# Fitting a minibinder to a helical patch on KefF

A phenylalanine on one of the target's helices stood at the centre of this site, with charged side chains and a stretch of loop around it. The target was KefF from Elizabethkingia, the ancillary protein of a glutathione-regulated potassium-efflux system.

Target sequence: MNKTLVIFAHPYFEYSKANIRLIEAYQNIENVTFRDLYEEYPDFNIAAFKERKRLMVYDTIIFHFPMIWFGMPPLLKLWIDEVFDMKWLSGLDTSPVKGKKAYIVLTAGGSQNAYTHNGIYGNPAEDYIKTLTQSLKINHVSVEDIIIIYNSDQLSDYELDHQCKNIRKLALST

Starting binder, 76 residues: MTKQEQMKALIEKFIKDEGEDFEAFLDEVEAFKEKHKDSPDKDAVKAKVAAMFAYYGNYFAGKVGELLRKLRAVAQ

Predicted complex (target, then binder):
């Protein structure tokens, strides 16, 4: 059975109306395990050895996080730094994620138009998460899709329900 | 539960959880040593194992800090 791990990271989750609704998409799917990094590691003391052991049983990872100051949340970056630490084995190919598939679900407070060359933010939203996508690529993880939910804090209940269904379709397809 | 009982429960849980953590860490160390048992660079392997233990020491110190904060909260 193909197994999927959702790594959710949101430092202000209780204040995110959008993400509170969106993560319901992952509920009650047998092959999907949901993990909230900020709930698990509120003190930023990551058990990297346990994280690497856990990763061995998953074929797919869904990274679900908000855009915060044009990047990923700090705890997600720390998780990558400690879990993907290739400095331990110079010249050795023992990446805990090699061969896995990844999906990214990114929420952004700004509009799609703001994330353009001529928009206030100057680049597509994808450009601002290259630290994640490049880290995955160099570790031989295939990024299958990136779902970006713009205007996240301004979505109507109908729009938010639509996005939640879209995420659930993704999770069920894995 | 009394304050004393709450503090004892926190300590017992800490001992159990950190014993499990240490066993998981040692499994990773042994897997690393087995994978590199035939390495021509024995000093590099030894240095990496030493670094793994240093990392775990920092992790464990963080867990002790968490326990002490919880105990202080109960004691107040």
């Amino acid at each position: 059975m193909n197994k999927t791990l959702v790594i959710f990271a949101h430092p202000y989750f209780e204040y995110s109306k959008a993400n509170i609704r969106l993560i319901e998409a992952y509920q009650n799917i047998e092959n999907v395990t949901f993990r909230d990094l900020y709930e698990e590691y509120p003190d930023f003391n990551i058990a990297a050895f346990k994280e690497r052991k856990r990763l061995m049983v998953y074929d797919t990872i869904i990274f679900h996080f908000p855009m915060i100051w044009f990047g990923m949340p700090p705890l997600l970056k720390l998780w990558i730094d400690e879990v993907f630490d290739m400095k331990w084995l110079s010249g050795l190919d023992t990446s805990p994620v090699k061969g896995k598939k990844a999906y990214i679900v990114l929420t952004a407070g700004g509009s799609q138009n703001a994330y353009t060359h001529n928009g206030i933010y100057g680049n597509p939203a994808e450009d601002y998460i290259k630290t994640l996508t490049q880290s995955l690529k160099i570790n031989h993880v295939s990024v299958e899709d990136i779902i970006i939910i713009y205007n996240s804090d301004q979505l109507s209940d109908y729009e938010l329900d639509h996005q939640c269904k879209n995420i659930r379709k993704l999770a069920l397809s894995t | 539960m009394t304050k004393q009982e709450q503090m004892k429960a926190l300590i017992e849980k800490f001992i159990k959880d950190e014993g499990e953590d240490f066993e998981a860490f040692l499994d990773e160390v042994e897997a690393f040593k087995e994978k590199h048992k035939d390495s021509p660079d024995k000093d590099a392997v030894k240095a990496k194992v030493a670094a793994m233990f240093a990392y775990y020491g920092n992790y464990f110190a963080g867990k002790v800090g968490e326990l002490l904060r919880k105990l202080r909260a109960v004691a107040q």

All the structures and binding outcomes here came from computation, and none was measured.

At the start, the binder surrounded target Phe49 with Asp21, Ala24, Phe25 and Glu28 from its first helix, and Tyr56 and Tyr59 from its second. Each variant was built on the running best and compared with it.

## 1. M52W

The predicted effect of M52W was to reduce target engagement relative to the starting design. Binder Met52 had made no lasting contact with the target, and with tryptophan there the complex could not be placed reliably. A large, rigid ring may have been hard to accommodate, though the contacts offered no explanation.

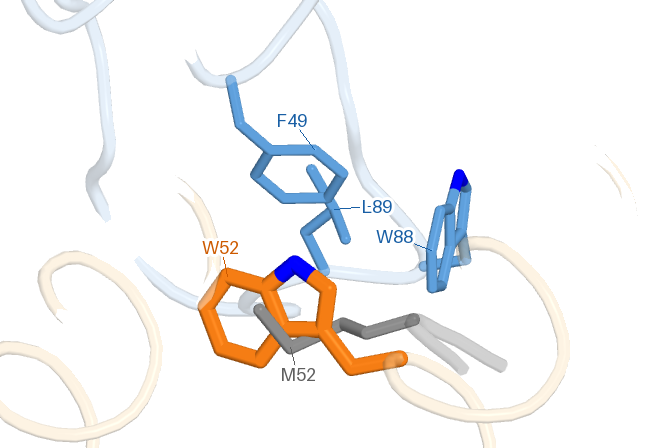
M52W near target Phe49, Trp88 and Leu89, with the old side chain in gray, the new one in orange and target residues in blue. Throughout, dashed lines are the polar contacts of just the one model drawn; the text follows the consensus of the predictions, so the two can differ.

## 2. E28Q

If E28Q went in, the running best was predicted to be the better binder by a wide margin. Binder Glu28 had rested against target Phe49 and formed a salt bridge with target Arg52, whereas the variant had no dependable binding arrangement. Glutamine keeps glutamate's length but lacks its charge, which suggested that the negative charge mattered.

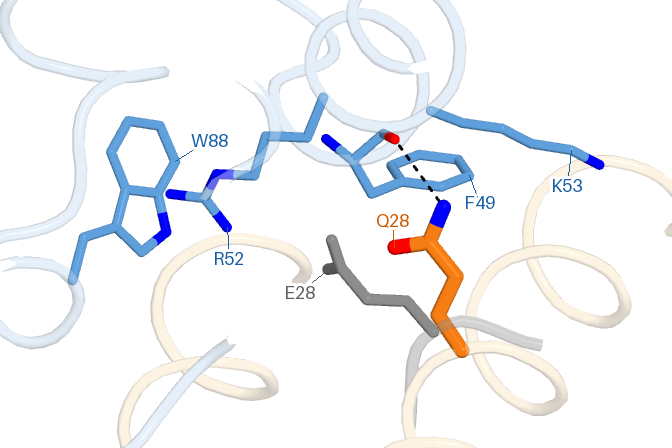
E28Q with target Phe49, Arg52, Lys53 and Trp88.

## 3. R69Q

With R69Q included, the design was predicted to outbind the running best. Binder Arg69 had paired with target Asp43, while glutamine made no persistent contact, and the pose shifted. Binder Glu20 replaced Asp21 as the salt-bridge partner of target Lys50, and Asp21 gained a hydrogen bond to the backbone of target Phe49. Binder His36 left target Leu92. Giving up a salt bridge may have let the binder settle more favorably, and R69Q was carried forward.

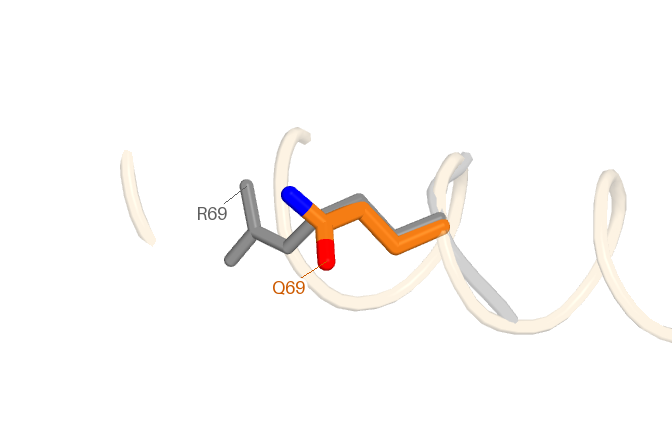
R69Q, with the old binder laid onto the new pose and no target residue near enough to be drawn.

## 4. D21M and Y59W

Together, D21M and Y59W sharply lowered modelled engagement. Binder Asp21 had hydrogen-bonded to the backbone of target Phe49 and Lys50, and binder Tyr59 to that of target Ile46 and Ala48. No trustworthy pose emerged for the variant. Methionine cannot reproduce a carboxylate's hydrogen bonds and tryptophan lacks tyrosine's hydroxyl, so either mutation could have been responsible.

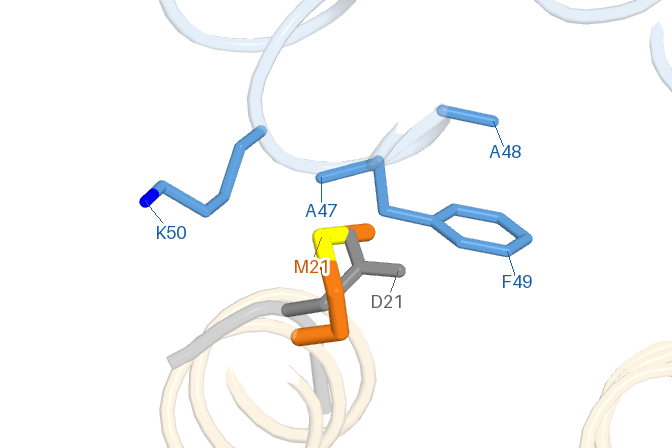
D21M, with the variant laid onto the earlier pose, beside target Ala47, Ala48, Phe49 and Lys50.

## 5. K35E and E66N

Once K35E and E66N went in, the running best was outperformed in the prediction. Binder Lys35 had formed a salt bridge with target Asp93, which glutamate lost. Binder Glu66 had only grazed target Asn45, and asparagine brushed both Asn45 and Asp43. Elsewhere, binder Glu28 gained a hydrogen bond and close contact with target Trp88. That gain, or the removal of a negative charge near Asp43, may have helped, but neither mutation could be credited alone. Both were kept.

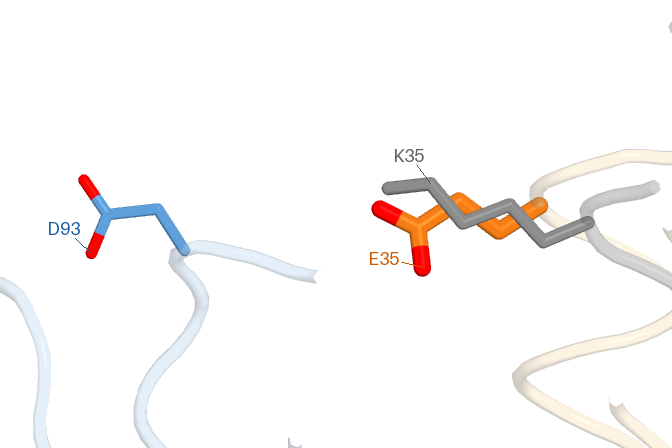
K35E beside target Asp93.

## 6. Y59W

Carrying Y59W alone, the binder was expected to fall far short of the running best. Binder Tyr59 had lain against target Ala48 and Phe49 while hydrogen-bonding to the Ala48 backbone. Tryptophan kept both neighbours and reached target Glu82, but lost the hydrogen bond. The position seemed to need tyrosine's particular shape and polar tip, and this mutation might also have accounted for much of the loss in variant 4.

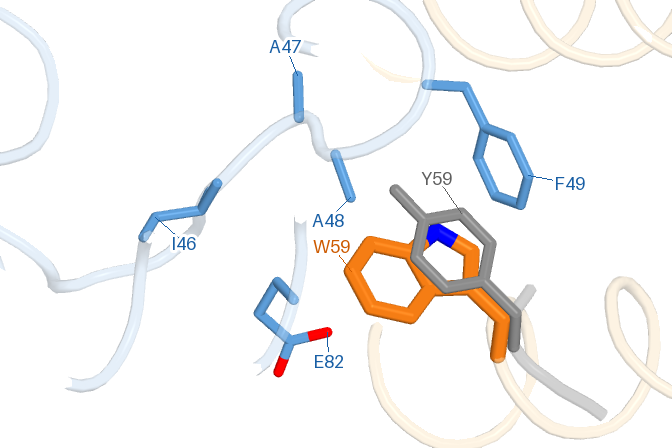
Y59W among target Ile46, Ala47, Ala48, Phe49 and Glu82.

## 7. E20K, Y59R and K63E

The computed effect of E20K, Y59R and K63E was a large drop in engagement. Binder Glu20 had paired with target Lys50, Tyr59 had sat against target Ala48 and Phe49, and Lys63 had hydrogen-bonded to target Asn45 and the Ile46 backbone. The variant could not be positioned with any certainty. It put a positive charge beside a lysine, removed an aromatic ring and swapped a hydrogen-bond donor for an acceptor, any of which could have hurt.

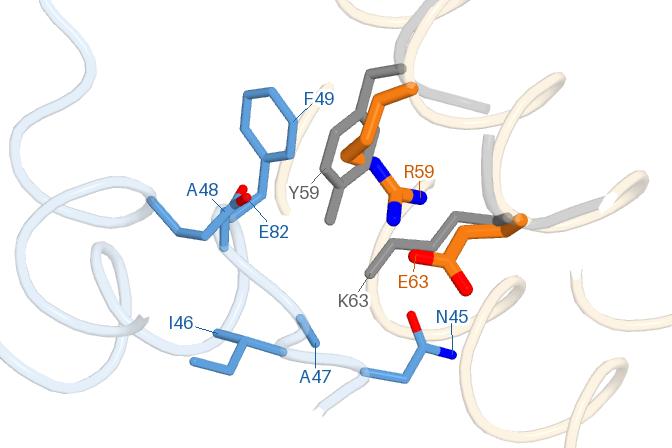
Y59R and K63E, with the variant laid onto the earlier pose, near target Asn45, Ile46, Ala48 and Phe49.

## 8. E20D and K70V

If E20D and K70V were adopted, the running best remained the stronger predicted binder. Aspartate at binder position 20 kept the salt bridge with target Lys50, although binder Asp21 and Ala24 no longer nestled against that lysine. Binder Lys70 had paired with target Asp43, which valine scarcely reached. Binder Lys13 took over that pairing, apparently without making up for the combined losses.

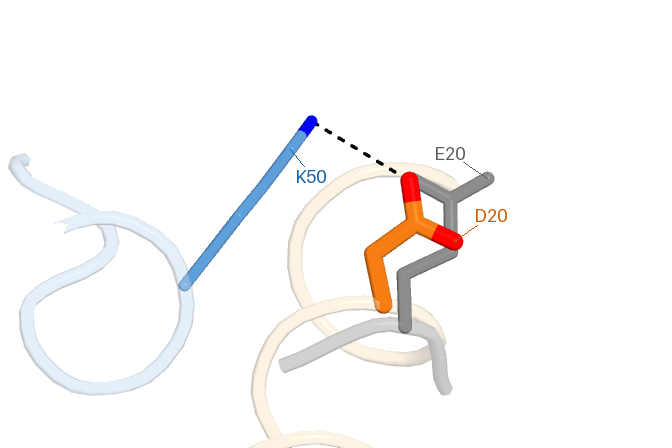
E20D beside target Lys50.

## 9. A24L and Y56I

With A24L and Y56I in place, the binder was predicted to underperform the running best. Like alanine before it, binder Leu24 touched target Phe49, Lys50 and Lys53, and binder Ile56 still met Phe49. However, binder Asp21 lost its hydrogen bond to the Phe49 backbone, and binder Phe25 left target Trp88. The reshaped side chains may have disturbed a close fit while keeping their own partners.

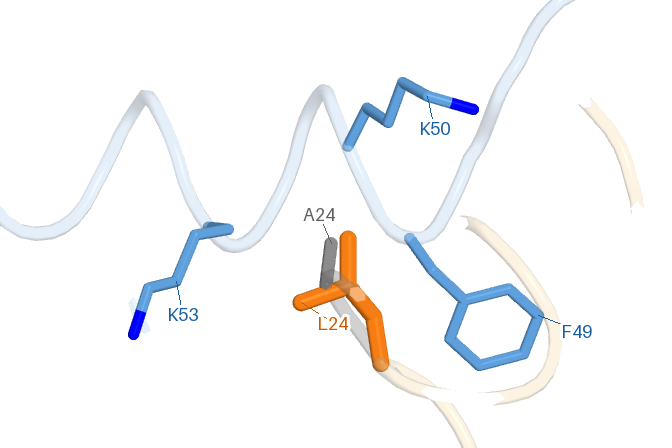
A24L against target Phe49, Lys50 and Lys53.

## 10. M52R

M52R left predicted engagement comparable to that of the running best. By now binder Met52 leaned on target Trp88, whereas arginine hydrogen-bonded to the backbone of target Leu89 and Ser90. Binder Phe25 and Glu28 also lost touch with Trp88. The new polar contacts seemed roughly to offset those losses, and the mutation was not kept at this stage.

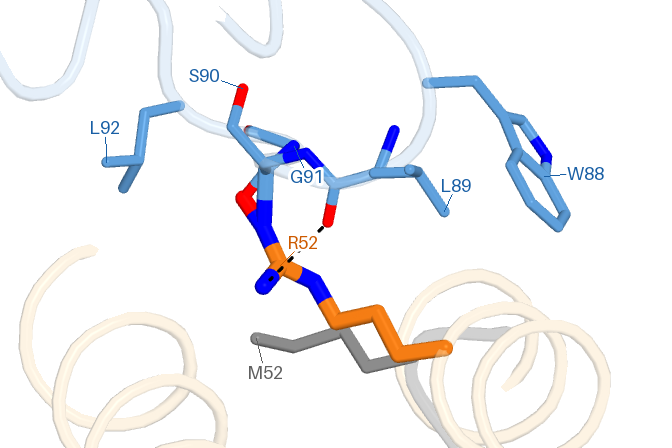
M52R along target Trp88, Leu89, Ser90, Gly91 and Leu92.

## 11. K8E, M52R and K63R

When K8E, M52R and K63R went in together, the modelled binder far outperformed the running best. Binder position 8 had no stable target contact before or after. Binder Arg52 this time stayed against target Trp88 and hydrogen-bonded to the backbone of Trp88 and Ser90. Binder Arg63 kept lysine's bond to the target Ile46 backbone, bonded to target Asn45 through backbone and added contact with target Ala47.

Further out, binder Lys13 paired with target Asp43 in place of Lys70, and binder Asp17 paired with target Lys50. Arginine's broad hydrogen-bonding head can suit exposed backbone, but M52R alone had made little difference, so the gain probably required at least one of the other mutations. All three were carried forward.

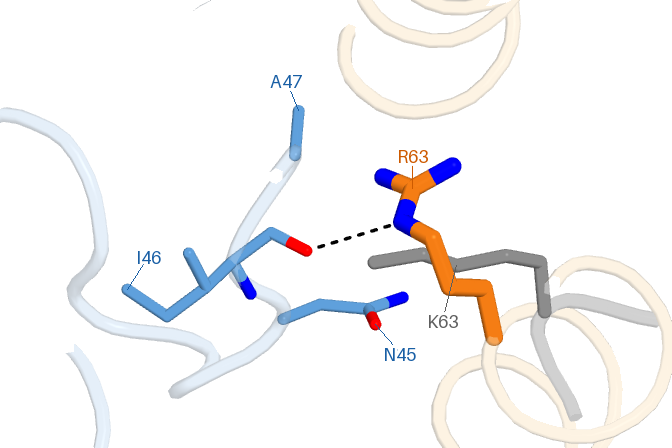
K63R beside target Asn45, Ile46 and Ala47.

## 12. E20Y and A24S

As long as E20Y and A24S were included, predicted binding lagged far behind the running best. Binder Glu20 had formed a salt bridge with target Lys50, and binder Ala24 had fitted against target Phe49 and Lys53. The variant found no convincing pose. Losing the charge, or putting a hydroxyl against the phenyl ring, could each have been costly.

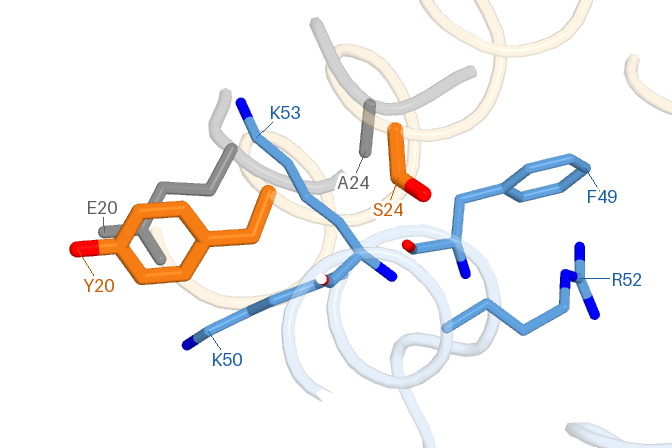
A24S and E20Y, with the variant laid onto the earlier pose, near target Phe49, Lys50, Arg52 and Lys53.

## 13. D17Q and Y56M

D17Q with Y56M greatly reduced computed engagement. Binder Asp17 had paired with target Lys50, whereas glutamine only skimmed target Tyr41, Asn45 and Ala47. Methionine at binder position 56 still touched target Phe49, though without an aromatic ring. Binder Lys13 also lost target Asp43, and binder Arg52 lost its bond to the target Trp88 backbone. The damage seemed to spread across the interface, and could not be assigned to one mutation.

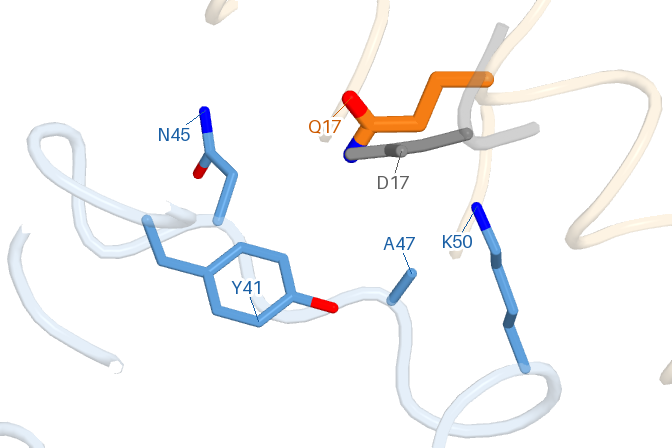
D17Q near target Tyr41, Asn45, Ala47 and Lys50.

## 14. A31L

If A31L was introduced, the running best was expected to bind better. Binder Ala31 had no regular target partner, and leucine reached target Leu92 and Thr94. However, the salt bridges from binder Lys13 to target Asp43 and from binder Asp17 to target Lys50 disappeared. Extra bulk at one end of the interface may have tipped the helix away at the other.

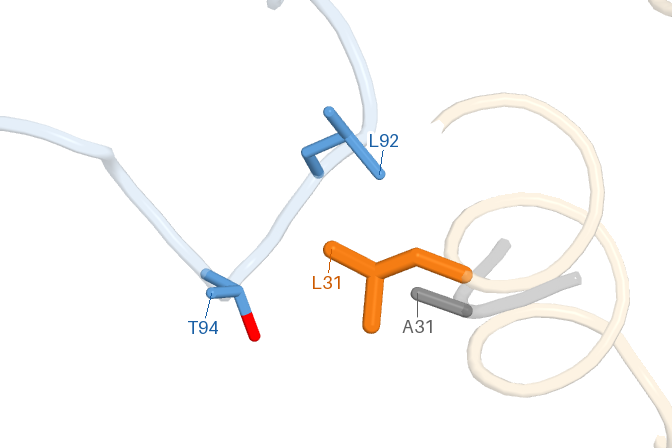
A31L beside target Leu92 and Thr94.

## 15. A44E and R63K

With A44E and R63K, the binder trailed the running best in the prediction. Binder position 44 stayed clear of the target either way. Binder Lys63 still bonded to target Asn45 and the Ile46 backbone, but lacked arginine's contact with target Ala47, and the salt bridges of binder Lys13 and Asp17 again vanished. This supported a role for Arg63 in variant 11, although A44E could also have contributed here.

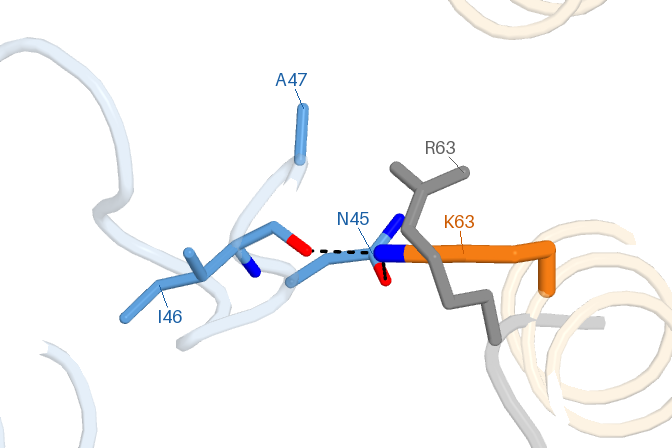
R63K beside target Asn45, Ile46 and Ala47.

## 16. L10Y, D17N and E28D

The combination of L10Y, D17N and E28D cut predicted engagement steeply. Binder Leu10 had hardly reached target Asp43, while tyrosine lay against Asp43 and Pro42, and binder Lys13 lost its pairing there. Binder Asn17 gave up the salt bridge with target Lys50. Binder Asp28 still touched target Trp88, but lost glutamate's hydrogen bond to it, along with target Phe49 and Arg52. Taken with E28Q, this suggested that position 28 needed both charge and reach, though E28D was not tested alone.

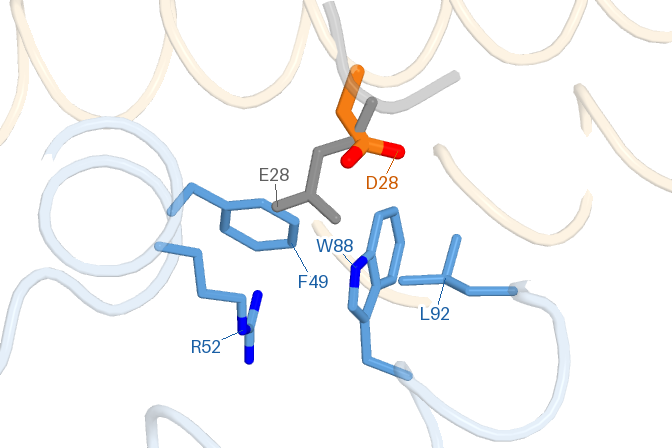
E28D with target Phe49, Arg52, Trp88 and Leu92.

## 17. G62R

With G62R included, the binder was predicted to track the running best closely. Binder Gly62 had made no sustained contact, and arginine formed a salt bridge with target Glu82. The cost of desolvating and ordering a long, charged side chain may have cancelled the benefit. The mutation was not kept.

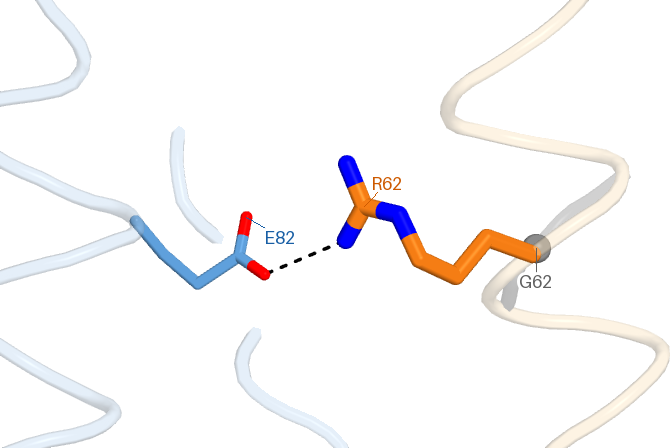
G62R beside target Glu82.

## What this target wanted from a binder

The best design overall was variant 11, which carried K8E, K35E, M52R, K63R, E66N and R69Q. It had a confidently modelled interface and was predicted to bind far better than the starting design.

Final sequence: MTKQEQMEALIEKFIKDEGEDFEAFLDEVEAFKEEHKDSPDKDAVKAKVAARFAYYGNYFAGRVGNLLQKLRAVAQ

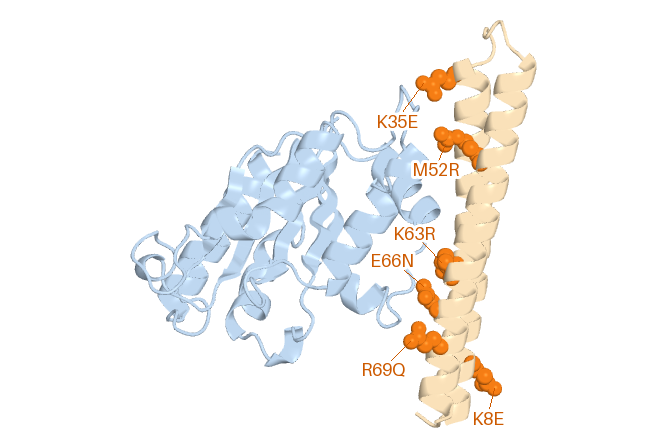
The whole final complex, with the target in pale blue, the binder in pale orange and side chains that differ from the start as orange spheres.

The predictions favored a close fit around target Phe49, supplied by the binder's small Ala24 and aromatic Phe25, Tyr55, Tyr56 and Tyr59. The clearest single-mutation evidence was for tyrosine at 59, bonded to the target Ala48 backbone, and a negative charge at 28, where glutamate reached target Arg52 and Trp88.

Around that core, they favored acidic binder residues at 17 and 20 facing target Lys50, Asp21 against the target backbone, and Lys13 paired with target Asp43. Arginines at binder positions 63 and 52 engaged the backbone around target Ile46 and Trp88. Most of these preferences rested on contacts and combined mutations, so they were less certain.

The predictions argued against tryptophan at binder positions 52 or 59, leucine at 31, and neutralizing the acidic face of the first helix. They also gave little reason to collect peripheral salt bridges, since removing the one at position 69 helped and adding one at 62 made little difference.